# Minibinder variants against a bacterial MSMEG_0570 family protein

Target, a bacterial MSMEG_0570 family protein: MPERYVVVRWPDGPSLRIYSPSTVVEDYFRAGELYPVGDFVRRSREALTIASDRVLAAYGFPCANAARSMAVIADHARSFPTGDVLVEGIES

Starting minibinder: SVPASAEEVRLFYEYHERFARAARRAGTPELKRRVRRLFRRFMRAWVEDDVEGMRRAAEEVVALQ

Predicted structure:
Amino acid sequence: MPERYVVVRWPDGPSLRIYSPSTVVEDYFRAGELYPVGDFVRRSREALTIASDRVLAAYGFPCANAARSMAVIADHARSFPTGDVLVEGIES
Amino acid sequence: SVPASAEEVRLFYEYHERFARAARRAGTPELKRRVRRLFRRFMRAWVEDDVEGMRRAAEEVVALQ
């Protein structure tokens, strides 16, 4: 499975790399674009759920790293309910 | 939309681990298919903010073991 990392900047400043086990995140985010936190959470949840399903279909088990990514995103989103997330890029 | 509460995130991760364990333990093709079907239902519930649906799917997968 071609994995990807979505490089994001939360309002608190430092960049964070969000793991995805699939390229599907490229369909949900554009490099350089700002997303309101609620929109970012919705997009990432959909994308990572599809990515997790692709791992399940290919390998037969839930993807633990996709779940961790979704939990990390939800934890950060609680700190910034009305801010914006900058997608700096998507890396291989 | 509203960010998931800390409790919801904790439940998501806890329930996800149940599915991971069930998938590892499933010893027959039939049981593997049932676990996968329940997992998909669980993940759809998570996407839809349906905490009760998440819980039900997680309870059902334990019942398979």

None of these binders was made or assayed, and all structures and effects on binding are computed predictions.

## The N-terminal loop

The first round introduced Pro3Tyr into the binder's N-terminal loop, giving a variant expected to be a stronger binder than the starting design. Proline had rested against target Ala77, Arg78 and Pro81. Tyrosine kept the Ala77 contact, reached target Val37 and Gly38, and hydrogen-bonded to the Gly38 backbone. Elsewhere, binder Ala20 gained contact with target Pro62, and binder Phe39 with target Ser52. The long, hydroxyl-tipped side chain probably helped by bridging two target helices. This variant became the parent sequence.

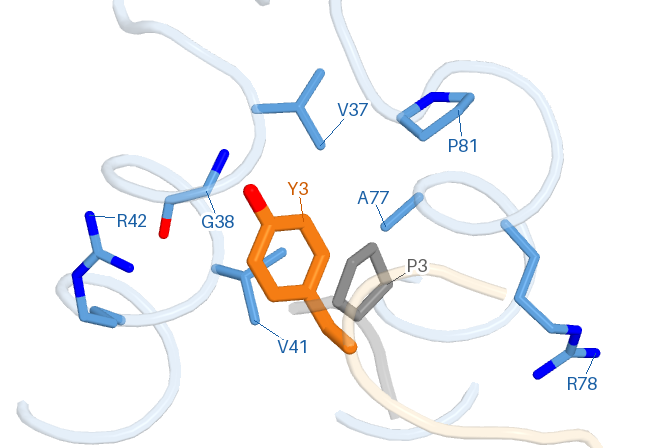
Pro3Tyr near target Val37, Gly38, Ala77, Arg78 and Pro81, with the old side chain in gray, the new one in orange and target residues in blue. These views use one predicted model apiece and draw its polar contacts as dashes; only those that persist from model to model count as bonds in the text.

Ser5Ala, in the same loop, was expected to make a much weaker binder and was not kept. Serine had only grazed target Arg78, yet the alanine variant could not be placed reliably on the target. The lost hydroxyl may have helped shape the loop, but the contacts did not explain the effect.

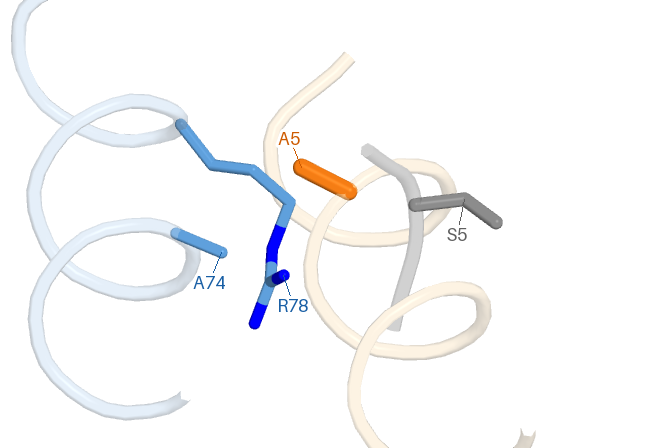
Ser5Ala, laid onto the parent's pose, with target Ala74 and Arg78.

## The helices facing target Leu56 and Pro62

With Phe39His in helix 2, a much weaker binder was predicted, and the parent sequence was retained. Phenylalanine had packed against target Ser52, Leu56 and Pro62, whereas histidine yielded no dependable model of the complex. A smaller, more polar ring was probably a poor match for this largely nonpolar patch.

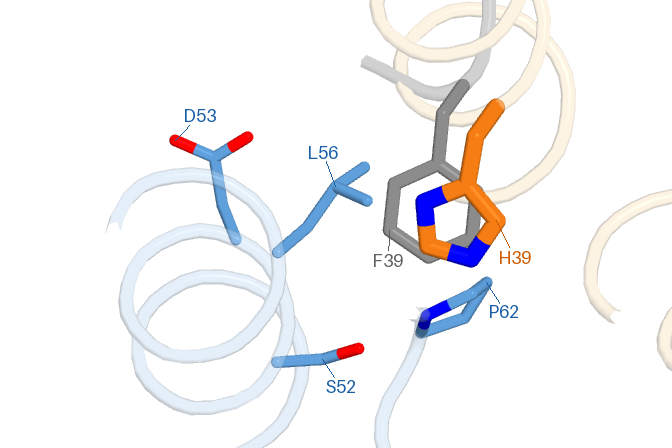
Phe39His with target Ser52, Asp53, Leu56 and Pro62.

The next round reversed a charge on helix 2 with Arg36Glu, and the variant was expected to bind about as well as the parent sequence. Arginine had formed a salt bridge with target Asp53 and touched Leu56 and Ala57, while glutamate retained only Leu56. Binder Arg40 shifted its packing from target Asp53 to Leu56, and binder Val47 met target Thr49, although binder Ala20 and Phe39 lost their first-round gains. The new packing may have offset the losses. Arg36 was retained.

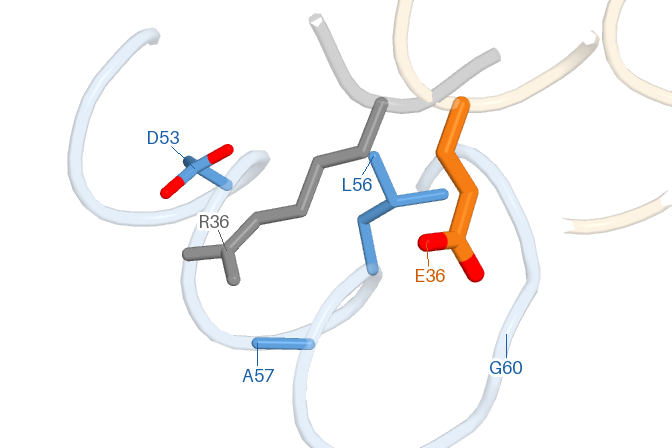
Arg36Glu with target Asp53, Leu56, Ala57 and Gly60.

His16Phe, in helix 1, gave what was expected to be a far weaker binder and was discarded. Histidine had lain against target Pro62 and Ala67, and phenylalanine touched these as well as Cys63 and Ala64. Broader contact was therefore no guarantee of a better fit. The larger ring may have crowded the target loop, or the site may have suited histidine's polarity.

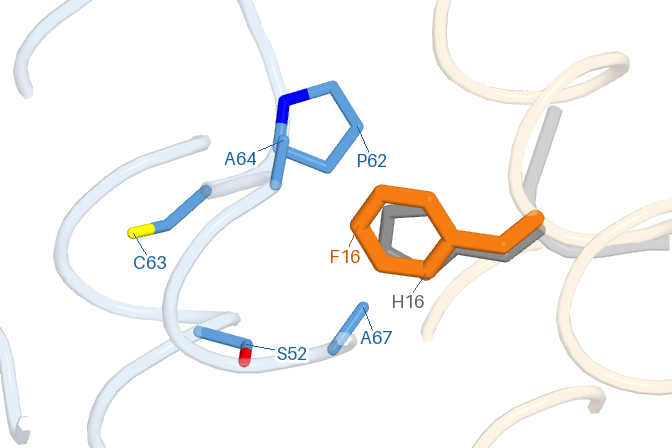
His16Phe with target Pro62, Cys63, Ala64 and Ala67.

One helical turn along, Ala20Ser was expected to yield a stronger binder and entered the parent sequence. Alanine had packed against target Pro62, which serine only brushed. A small polar group may suit this position, but no new interaction accounted for the gain.

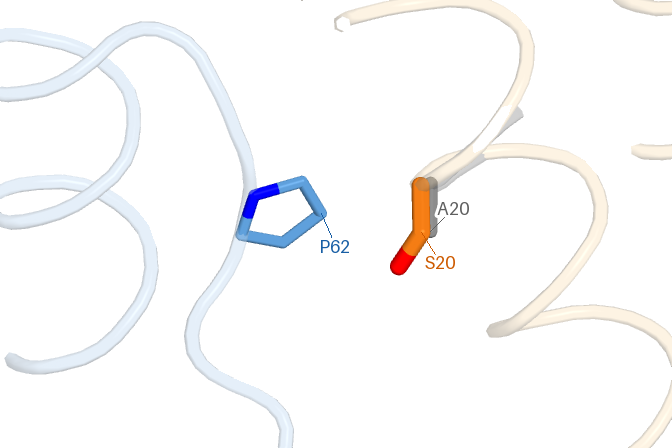
Ala20Ser beside target Pro62.

## Around target Arg45

Trp46Ile, near the end of helix 2, was predicted to produce a much weaker binder and was set aside. Tryptophan had packed against target Arg45 and Met70 and made a backbone hydrogen bond with Arg45. With isoleucine, no reliable binding arrangement emerged, suggesting that a compact aliphatic group could not replace the broad indole surface.

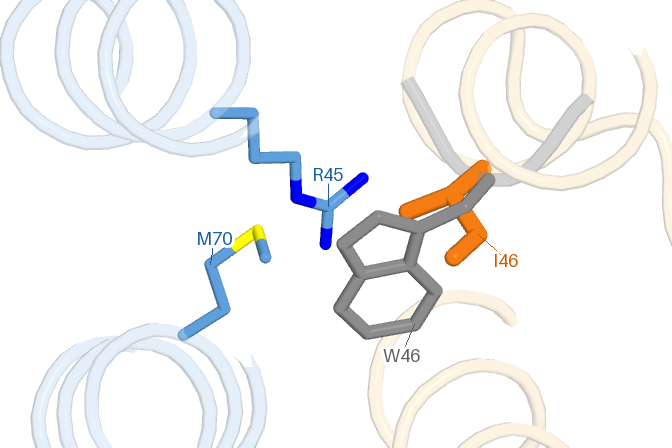
Trp46Ile, laid onto the parent's pose, with target Arg45 and Met70.

In the N-terminal loop, the Ala4Trp variant was expected to be a far weaker binder than the parent sequence, which stayed unchanged. Tryptophan preserved alanine's backbone hydrogen bond with target Arg78 and added packing against target Arg45. However, binder Arg36 lost its salt bridge to target Asp53 and its contact with Ala57, and binder Phe39 left target Ser52. Although binder Val47 gained target Thr49, accommodating the bulky ring may have shifted the binder unfavorably.

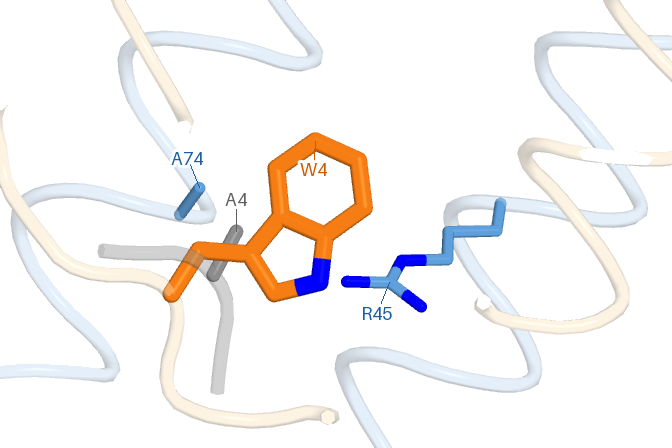
Ala4Trp with target Arg45 and Ala74.

Position 46 was then changed by Trp46Leu, for which a much weaker binder was expected. In place of tryptophan's defined seat on target Arg45 and Met70, there was no trustworthy model of the complex. Leucine and isoleucine branch differently but fared alike, which pointed to a need for size or aromatic character beyond simple hydrophobicity. Trp46 remained.

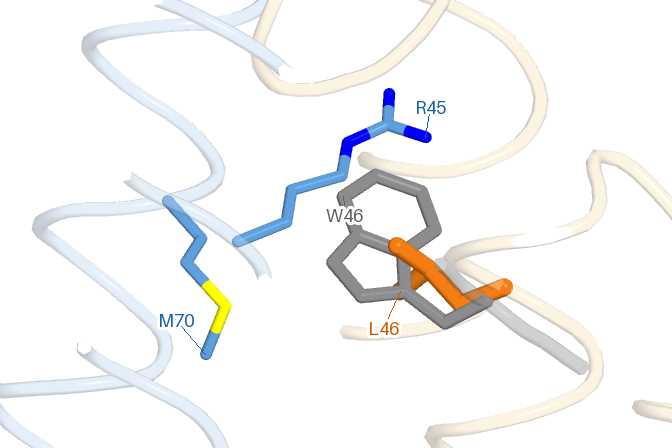
Trp46Leu, laid onto the parent's pose, with target Arg45 and Met70.

The neighboring mutation Val47Asp was expected to give a weaker binder and was not carried forward. Valine had leaned on target Arg45, whereas aspartate made only marginal contact with Arg45 and Glu46 and formed no salt bridge. Binder Arg36 also lost target Asp53 and Ala57, and binder Phe39 lost target Ser52. The carboxylate probably sacrificed nonpolar packing while bringing a like charge close to target Glu46.

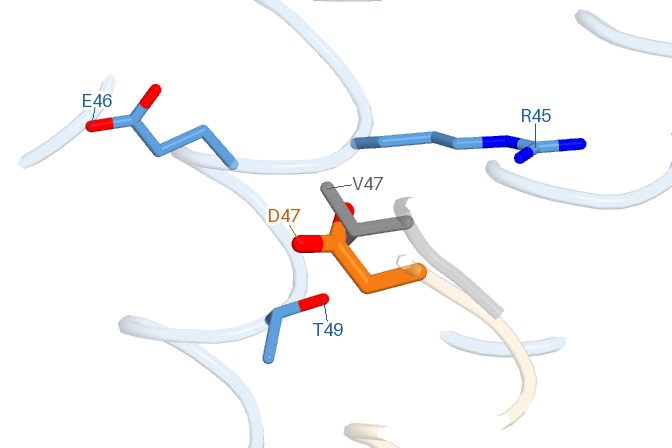
Val47Asp with target Arg45, Glu46 and Thr49.

## The middle of helix 1 and the polar rim

His16Phe was next applied to the parent sequence carrying Ser20, and was again expected to make a far weaker binder. As before, phenylalanine added target Cys63 and Ala64 to histidine's contacts with Pro62 and Ala67. The nearby serine evidently did not make the larger, nonpolar ring acceptable, and His16 was kept.

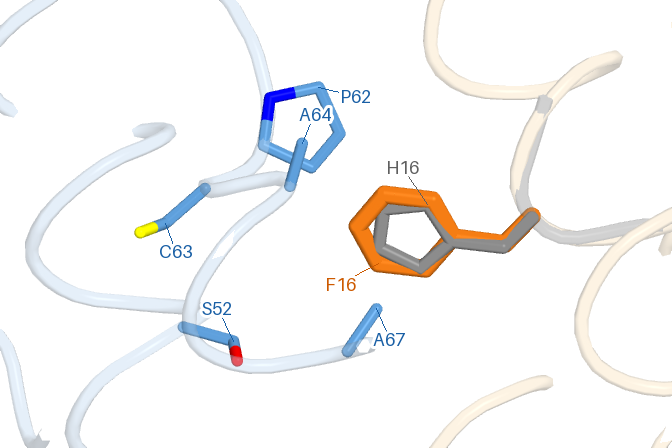
His16Phe with target Ser52, Pro62, Cys63, Ala64 and Ala67.

Ala4Asn, in the N-terminal loop, left predicted binding essentially unchanged and was not adopted. The backbone hydrogen bond with target Arg78 persisted, asparagine added a hydrogen bond to target Arg45, and binder Val2 touched target Gly38. An exposed hydrogen bond competes with water and may have added little. Taken with Ala4Trp, this suggested room for a modest side chain but not a very large one.

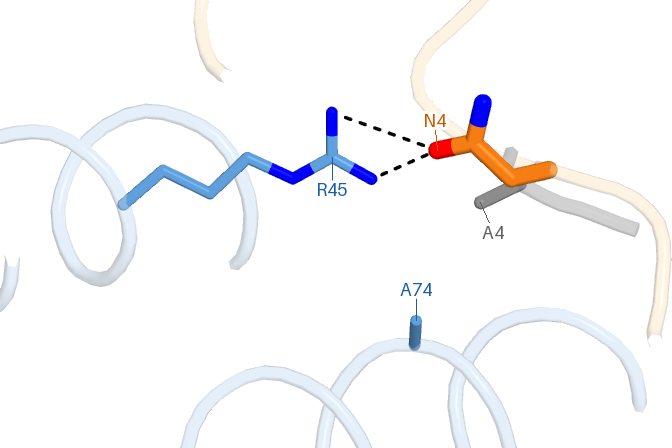
Ala4Asn with target Arg45 and Ala74.

For Arg36Thr in helix 2, the prediction was a weaker binder, so arginine stayed. Threonine still touched target Leu56 but gave up the Asp53 salt bridge and the Ala57 contact. Packing of binder Phe39 on target Ser52, and of binder Arg40 on target Asp53, also disappeared. Because glutamate had lost the same salt bridge without penalty, that loss alone could not explain the result. Threonine brought no compensating contacts, and its β-branched side chain is generally less suited to a helix.

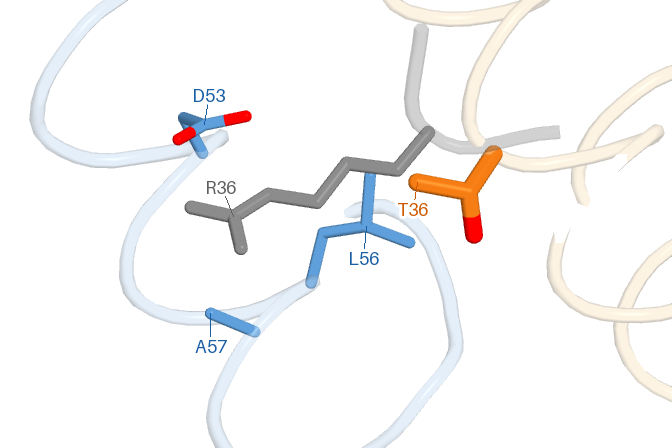
Arg36Thr with target Asp53, Leu56 and Ala57.

Asp49Ile, in the loop after helix 2, was expected to create a stronger binder and joined the parent sequence. Aspartate had formed a salt bridge with target Arg45, which isoleucine scarcely reached, and binder Trp46 lost its backbone hydrogen bond with that arginine. In exchange, binder Val2 made a backbone hydrogen bond with Arg45 and settled against target Val41 and Arg42. The benefit was plausibly indirect, with the released arginine helping to seat the binder's N-terminus.

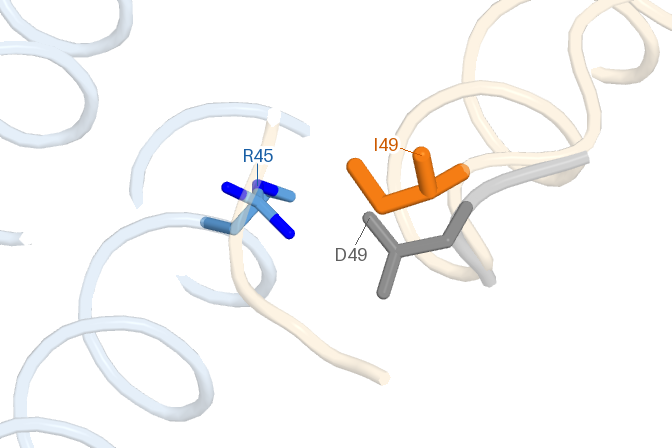
Asp49Ile beside target Arg45.

## Helix 1 against target Ala67 to Ala71

The Val9Tyr variant was expected to be a much weaker binder and was dropped. Valine, early in helix 1, had sat against target Ala71, while tyrosine left the binder's placement uncertain. Alanine allows helices to approach closely, and there was probably too little space for an aromatic ring.

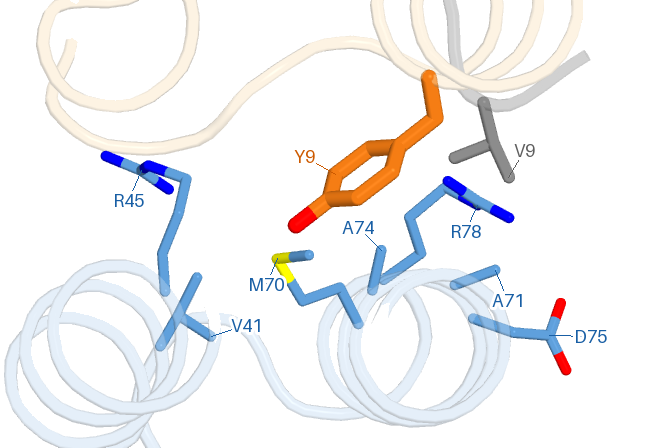
Val9Tyr with target Met70, Ala71, Ala74, Asp75 and Arg78.

A turn further along, Phe12Met was predicted to give a far weaker binder, and the parent sequence stood. Phenylalanine had contacted target Ala67, and methionine reached both Ala67 and Met70. Binder Val9 and Val47 gained target Ala74 and Thr49, respectively. Against this, binder Val2 lost target Val41, binder Ala4 lost its backbone hydrogen bond with target Arg78, and binder Arg36 lost its salt bridge with target Asp53. These scattered changes suggested that the rigid ring helped set the orientation of the whole binder.

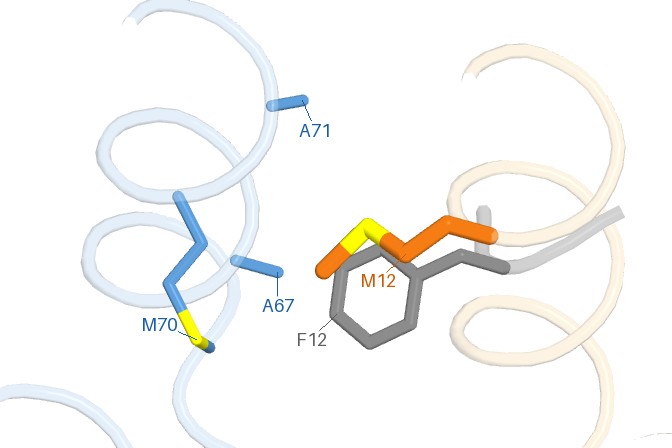
Phe12Met with target Ala67, Met70 and Ala71.

At the same position, Phe12Val was expected to result in a much weaker binder and was rejected. Without the ring that had covered target Ala67, the complex could not be modelled with confidence. Neither a flexible nor a short hydrophobic side chain had replaced phenylalanine, consistent with a need for its flat, rigid bulk.

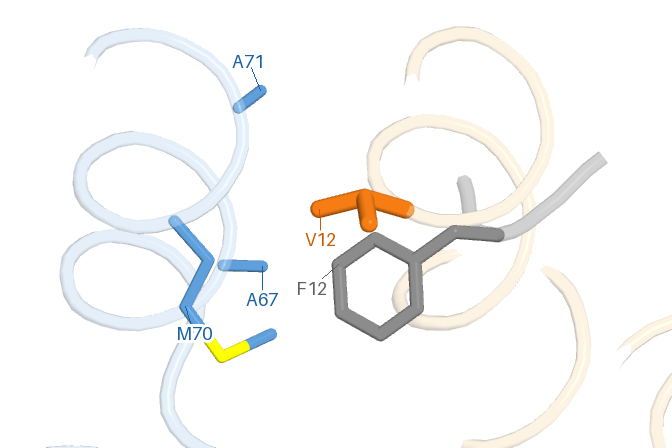
Phe12Val with target Ala67, Met70 and Ala71.

The adjacent mutation Tyr13Leu was expected to make a stronger binder and was carried forward. Tyrosine had rested on target Arg68 and Ala71, whereas leucine lay over Ala67 and Ala71, and binder Phe12 gained contact with target Met70. Binder Tyr3 exchanged hydrogen bonds to the backbones of target Gly38 and Pro81 for one to the Phe80 backbone, and no longer packed against Pro81. Leucine probably fitted the alanine-lined helix face more snugly.

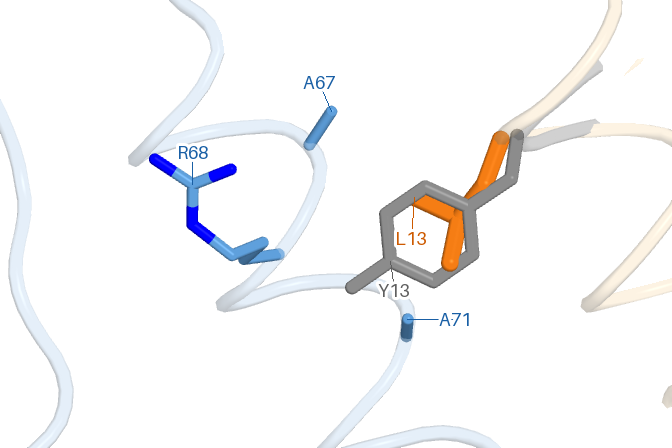
Tyr13Leu with target Ala67, Arg68 and Ala71.

## The interface as a whole

The best design combined Pro3Tyr, Tyr13Leu, Ala20Ser and Asp49Ile. It was expected to be a much stronger binder than the starting design, and its interface was modelled with confidence.

Final sequence: SVYASAEEVRLFLEYHERFSRAARRAGTPELKRRVRRLFRRFMRAWVEIDVEGMRRAAEEVVALQ

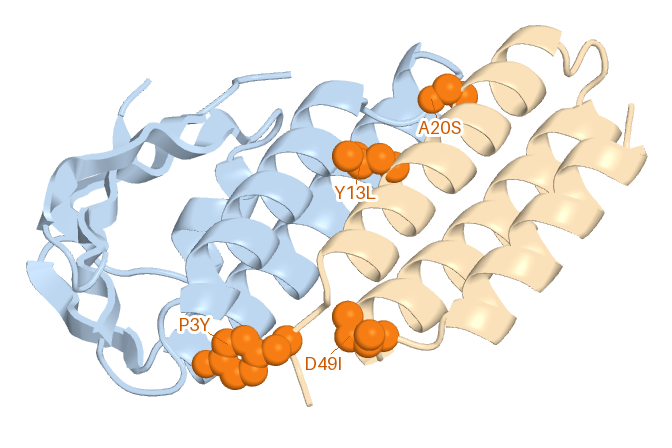
The final complex, with the target in pale blue, the binder in pale orange and side chains that differ from the start as orange spheres.

The predictions favored a binder built around aromatic side chains: Phe12 on target Ala67 and Met70, Phe39 on target Ser52, Leu56 and Pro62, and Trp46 on target Arg45 and Met70. Along binder helix 1, they preferred the compact aliphatic Val9 and Leu13 opposite the target's alanines, with His16 and Ser20 near target Pro62. In the binder's N-terminal loop, they favored a tyrosine at position 3 that could both pack and hydrogen-bond, a modest side chain at 4 and serine at 5.

At the rim, salt bridges appeared dispensable. Binder position 36 accepted arginine or glutamate better than threonine, and near target Arg45, nonpolar residues were preferred to aspartate at binder positions 47 and 49. The predictions weighed most heavily against shrinking the binder's aromatic residues at 12, 39 and 46, removing the Ser5 hydroxyl, or introducing bulkier aromatic side chains at 4, 9 and 16.